# Tuning a minibinder against ribosomal protein uL6

The target is the metazoan large ribosomal subunit protein uL6.

Target sequence: MKAIESHQIVKVPSDVQAFIKSGIVKIKGPRGELVRNFKHAHLDIQKMGKRKIIVRKWFGIRKELAVIRTVTSHIENMIKGVRFGYRYKMRSVYAHFPINLNIQDKSLVEIRNFLGEKFTRRVQMPQGVTAALSANQKDELIIEGNDLEKVSQAAARIQQSTSVKNKDIRKFLDGIYVSEKGHIATEAKSILKK

Starting binder: GEEYMKMVAGRLAMLRKMIARFKKYGLSGMSIDQLKKWIEIFYNWARQALIELAKVEDNRDRTSIVSLLQLIAEALRFLLKELKRKEEEERSQ

The two are predicted to dock like this:
Amino acid sequence: MKAIESHQIVKVPSDVQAFIKSGIVKIKGPRGELVRNFKHAHLDIQKMGKRKIIVRKWFGIRKELAVIRTVTSHIENMIKGVRFGYRYKMRSVYAHFPINLNIQDKSLVEIRNFLGEKFTRRVQMPQGVTAALSANQKDELIIEGNDLEKVSQAAARIQQSTSVKNKDIRKFLDGIYVSEKGHIATEAKSILKK
Amino acid sequence: GEEYMKMVAGRLAMLRKMIARFKKYGLSGMSIDQLKKWIEIFYNWARQALIELAKVEDNRDRTSIVSLLQLIAEALRFLLKELKRKEEEERSQ
Repeated sequence: MKAIESHQIVKVPSDVQAFIKSGIVKIKGPRGELVRNFKHAHLDIQKMGKRKIIVRKWFGIRKELAVIRTVTSHIENMIKGVRFGYRYKMRSVYAHFPINLNIQDKSLVEIRNFLGEKFTRRVQMPQGVTAALSANQKDELIIEGNDLEKVSQAAARIQQSTSVKNKDIRKFLDGIYVSEKGHIATEAKSILKK
Repeated sequence: GEEYMKMVAGRLAMLRKMIARFKKYGLSGMSIDQLKKWIEIFYNWARQALIELAKVEDNRDRTSIVSLLQLIAEALRFLLKELKRKEEEERSQ
């Protein structure tokens, strides 16, 4: 069964500009800009006035209509990214061998002494993503960037770099886990309505 | 869900007290059987916590679960060290 028309609308805040051409969406805000190509979604993506983006499909089947929600969510995440950024906090868990974290140039995370191993694990941050050790919380790594997918990917790669496939009691618990998924800027600014 | 997070709060409180007692009094009074029993319990708690961490989105809840994992790991460090010591004593007899 095909629907004649289905859509979702994304509200664009006043501090954000959207530019849309041929399925390519560019979002500019206080923290910078993000660009994403949605051509393969085969959706009609257009600005609707100054502060709205419409994502729609004409005569779509149920499978195609689900893509509307996905693309809409991606655009909303881009808007949040250029406004507030994304900050993931990760914590080290270890029973015996303290995990030694070292960060070079805010972009290369080195992991030493995992399970007492002499091998150094190295995880490169994607472009636009930075890593730093927390000043206030021991065994905490902070991953920041404007692009949610890149920040999430970086955190996942760090966690997977210490993934233990052996079911040994001493080995399955140790690792580096995401404790918090948040934003760089607080939402207090947007709540205050300037 | 919510029932698990109530359990997390109780387990955090218990672990903090237990670790404090381990630090103050040591573990020499625990038998090999008691050590093995608590090690198994704590690894089961850790296994459940990791499963739940994959599901939970709320940051306060996530932070509580990771704190639980960190305390479990600390308690296990004490228990595993003492178990190794007592097993070496037994072999020397």

Structures and outcomes alike are computed: a prediction, not an assay, decides each verdict.

1. Do the binder substitutions Ala46Leu, Asn59Trp and Val66Ile compromise, match or improve predicted binding relative to the starting design? Result: they compromise it severely. Originally, Ala46 on helix 2 rests against target Phe172. On helix 3, Asn59 hydrogen-bonds to the target's Lys181 backbone, and Val66 meets target Arg91 and Ser179. All three grow, so crowding is plausible, but the mutant has no reliable pose to inspect. The starting design remains the incumbent.

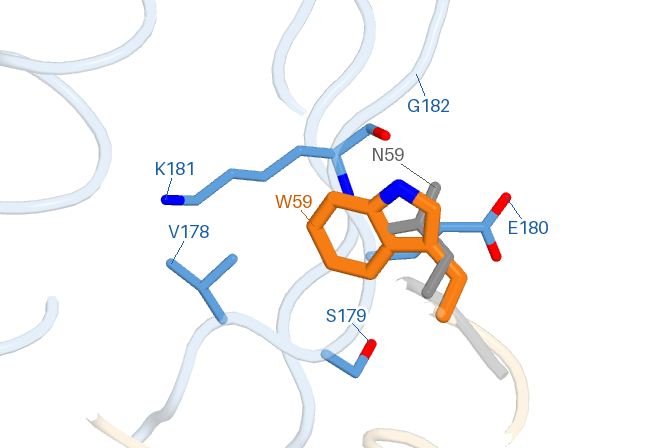
Asn59Trp beside target Val178 to Gly182, with the old side chain gray, the new one orange and target residues blue. The close-ups each come from a single predicted structure, whose polar contacts are dashed; the text counts only contacts that most of the models share.

2. Where does Arg47Glu stand against the incumbent in predicted binding? Result: behind it. This helix 2 position only grazes target Phe172, before and after, so the contacts do not explain the cost of reversing its charge.

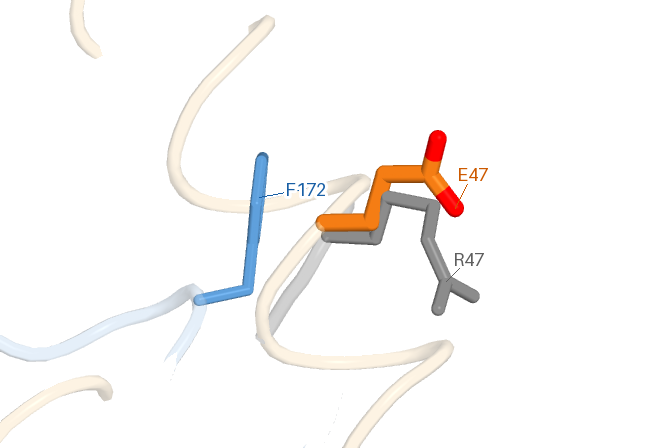
Arg47Glu near target Phe172.

3. What is Arg62Leu expected to do to binding? Result: it impairs it greatly. Binder Arg62 hydrogen-bonds to the target's Val178 backbone, despite lying near the similarly charged Lys181. Leucine makes no lasting contact, and the pose shifts. Arginine's reach and polar tip probably outweigh any repulsion.

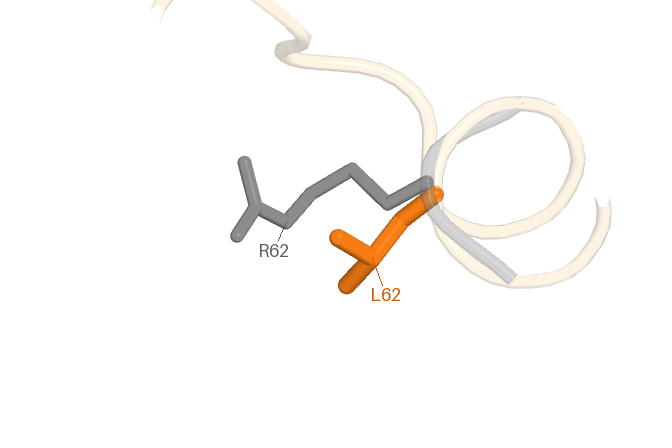
Arg62Leu, with the old binder laid onto the new pose and no target residue close enough to draw.

4. Is Ile72Arg a predicted gain, a loss or neutral? Result: a large loss. Ile72, on helix 3, merely brushes target Leu173, yet the mutant cannot be placed with confidence. A long, charged side chain may disturb the binder's own packing or sit poorly beside that leucine.

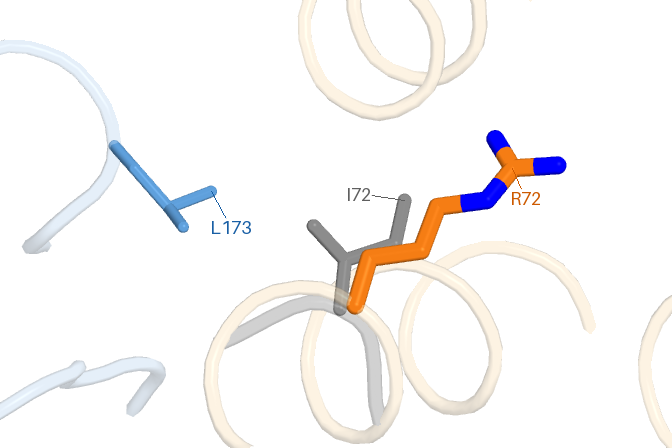
Ile72Arg laid onto the earlier design's pose, near target Leu173.

5. Is the Leu50Trp, Leu53Phe, Ile72Phe mutant predicted to be better, worse or tied? Result: worse. In the incumbent, both helix 2 leucines cover target Tyr177, and Leu50 also meets Phe172. The mutant docks elsewhere, with Trp50 against target residues including His42 and Trp58, Phe53 against target Asp44, and Phe72 making no stable contact. Together, the rings may be too bulky for the original site.

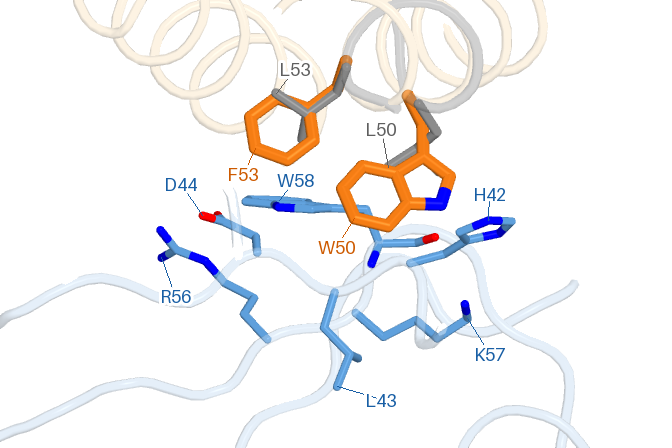
Leu50Trp and Leu53Phe near target His42 to Asp44 and Arg56 to Trp58, with the old binder laid onto the new pose.

6. How do Glu57Met, Leu69Gln and Ala73Gln alter the modelled interaction? Result: it is sharply diminished. Glu57, in a binder loop, hardly reaches target Lys181, but Leu69 and Ala73 face a largely nonpolar patch of target Val93, Tyr94, Ala95 and Leu173. Burying two amides there could be costly, though no dependable pose emerges to confirm it.

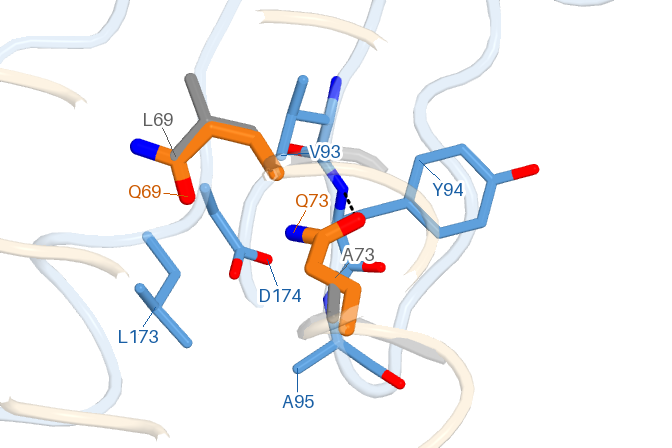
Ala73Gln and Leu69Gln beside target Val93 to Ala95, Leu173 and Asp174.

7. Do Leu69Ala, Ile72Val and Leu76Ala compromise, match or improve predicted binding? Result: they roughly match it, and the incumbent stays. Ala69 keeps target Val93 but releases Leu173, and positions 72 and 76 lose their faint contact with that leucine. Binder Ala46 and Leu50 take it up instead, which may compensate for the smaller side chains.

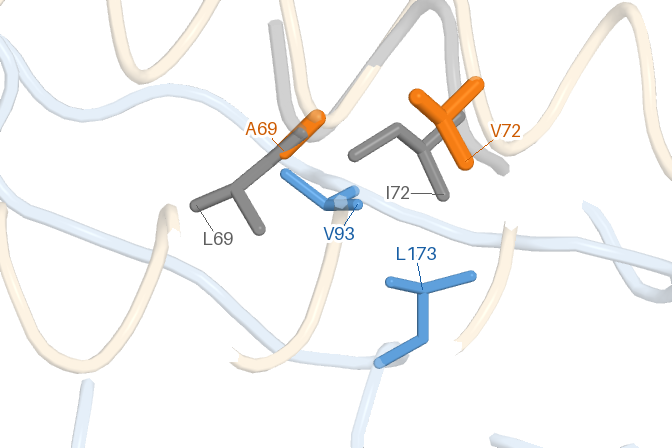
Leu69Ala and Ile72Val near target Val93 and Leu173.

8. Where does the Arg47His, Glu57Gln, Ala73Glu mutant stand in predicted binding? Result: far behind the incumbent, with no trustworthy pose. Positions 47 and 57 have only marginal contacts to lose, while Glu73 would push a charge toward target Ala95 and Leu173. That makes it a suspect, although Arg47 has also proved sensitive.

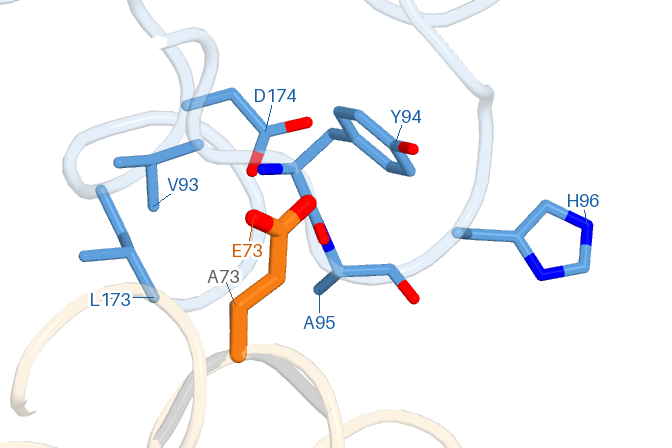
Ala73Glu laid onto the earlier design's pose, beside target Val93 to His96, Leu173 and Asp174.

9. What is Gln70Glu expected to do to binding? Result: it impairs it. Binder Gln70 lies against target Arg91 and hydrogen-bonds to the Ser92 backbone. Glutamate forms a salt bridge with Arg91, but the backbone bond disappears, as do hydrogen bonds from binder Thr63 and Ser67. The new charge pair apparently cannot repay those losses.

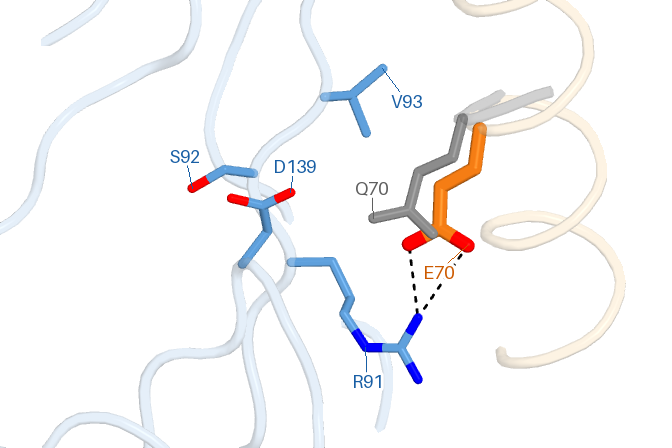
Gln70Glu beside target Arg91 to Val93 and Asp139.

10. Is the Asn59Lys, Gln70Tyr, Ala73Trp mutant a predicted gain, a loss or neutral? Result: a large loss, with its pose uncertain. It replaces two amides that bond to target backbone, at Lys181 and Ser92, and puts tryptophan where a methyl group meets target Ala95. Lost bonds and crowding could both contribute.

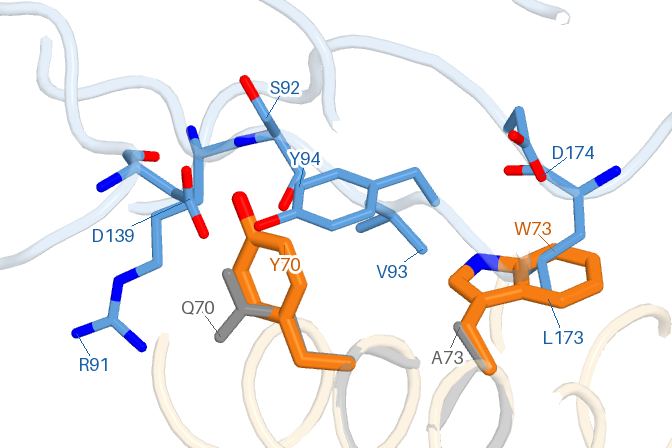
Ala73Trp and Gln70Tyr laid onto the earlier design's pose, near target Arg91 to Tyr94, Asp139, Leu173 and Asp174.

11. Is Leu53Met predicted to be better, worse or tied? Result: much worse. Methionine still touches target Tyr177, while binder Arg62 trades its backbone hydrogen bond for packing and Ala73 leaves target Ala95. Leucine's branched shape may fit better, but the contacts do not account for so large a drop.

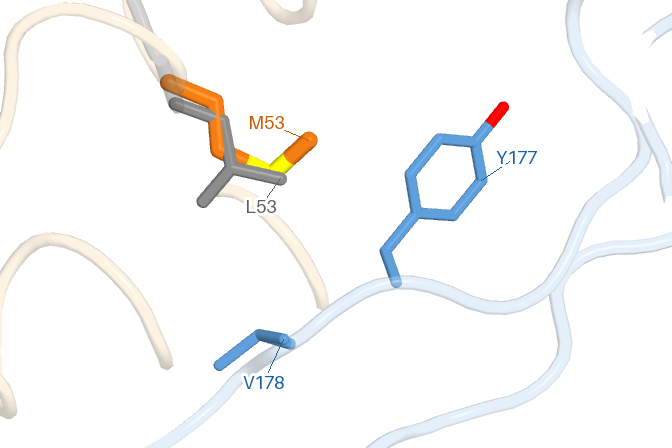
Leu53Met beside target Tyr177 and Val178.

12. How does Leu80Arg alter the modelled interaction? Result: it is enhanced, and this mutant becomes the incumbent. Leu80, on helix 3, scarcely reaches target Arg170, whereas arginine lies against it despite their shared charge. Binder Ala46 also gains target Leu173, and Arg62 again swaps its hydrogen bond for packing. The added contact may outweigh the repulsion.

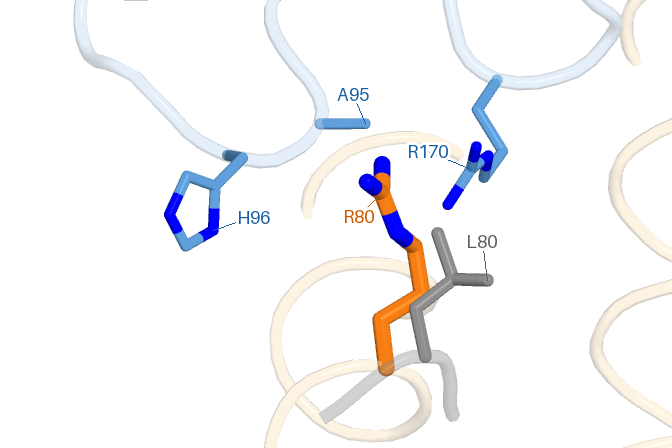
Leu80Arg near target Ala95, His96 and Arg170.

13. Do Leu53Ala, Leu69Tyr and Leu76Glu compromise, match or improve the new incumbent's predicted binding? Result: they compromise it badly, leaving no credible pose. Alanine would withdraw from target Tyr177, tyrosine could crowd target Val93 and Leu173, and glutamate brings charge near target Ala95. Their separate effects are unknown.

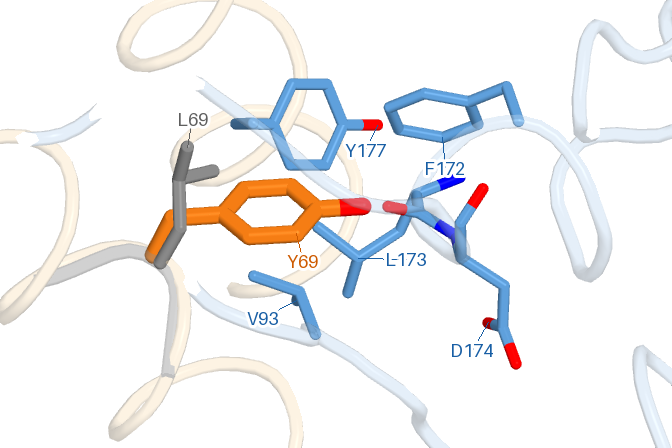
Leu69Tyr laid onto the earlier design's pose, near target Val93, Phe172 to Asp174 and Tyr177.

14. Where does the Tyr43His, Ala46Tyr, Thr63Gln mutant stand in predicted binding? Result: far behind the incumbent. Tyr43, on helix 2, spans target Ile169, Arg170 and Phe172, while histidine keeps only Ile169. Tyr46 gains target Val93 and a bond to the Leu173 backbone, but also leaves Phe172. Gln63 bonds to target Glu180 instead of the Ser179 backbone. Uncovering Phe172 may matter, as may weakened contact with target Arg91.

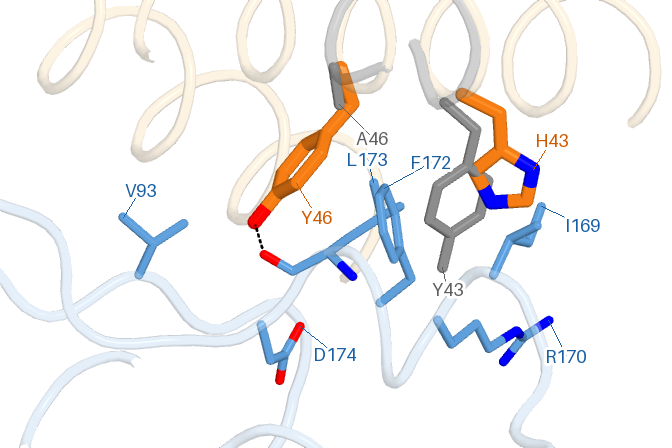
Ala46Tyr and Tyr43His near target Val93, Ile169, Arg170 and Phe172 to Asp174.

15. What are Glu40Asp, Ser67Asp and Ala73Gly expected to do to binding? Result: they enhance it, and all three are kept. Asp67 turns a hydrogen bond with target Arg91 into a salt bridge, leaving Gln70 in place. Gly73 touches the target only lightly, as the incumbent's alanine does, and position 40 stays out of contact. Binder Glu57 also pairs with target Lys181, and Arg62 regains its backbone bond. The Asp67 bridge is an attractive explanation, but no mutant isolates it.

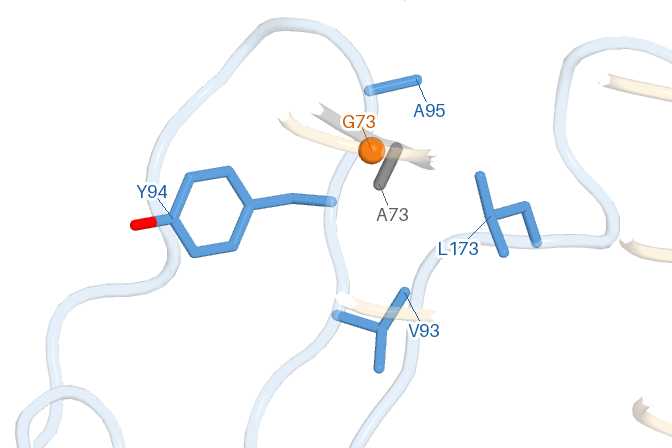
Ala73Gly beside target Val93 to Ala95 and Leu173.

The best design combines Leu80Arg with Glu40Asp, Ser67Asp and Ala73Gly. It has a confidently modelled interface and is predicted to bind far better than the start.

Final binder: GEEYMKMVAGRLAMLRKMIARFKKYGLSGMSIDQLKKWIDIFYNWARQALIELAKVEDNRDRTSIVDLLQLIGEALRFLRKELKRKEEEERSQ

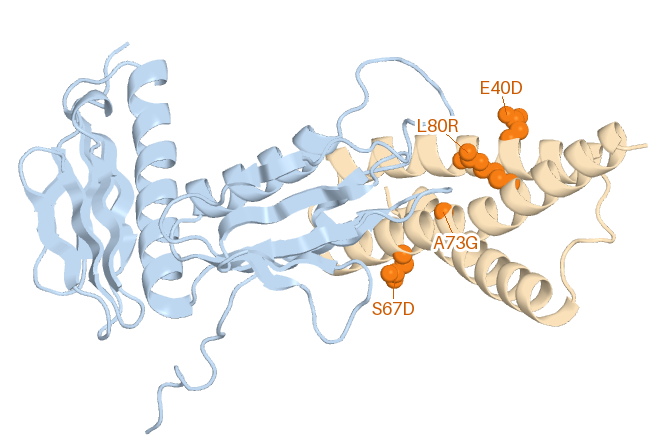
The final complex, with the target pale blue, the binder pale orange and side chains that differ from the start as orange spheres.

The predictions favor a binder whose helix 2 covers target Phe172, Leu173 and Tyr177 with Tyr43, a small Ala46, and leucines at 50 and 53. Along the target's Val178 to Lys181 strand, they favor polar partners: Glu57, Asn59, Arg62 and Thr63. Target Arg91 is best served by Val66, an acidic Asp67 and a neutral Gln70 that also bonds to the Ser92 backbone. Binder Arg77 meets the target's Tyr94 to His96 loop, and arginine is preferred to leucine at 80, beside target Arg170.

They also favor keeping binder position 73 tiny and positions 69 and 72 aliphatic. Avoid glutamate at 47 or 70, methionine at 53, leucine at 62 and arginine at 72, each predicted to weaken binding on its own. New aromatic rings at the interface fare poorly too, though they appear only in combination with other substitutions.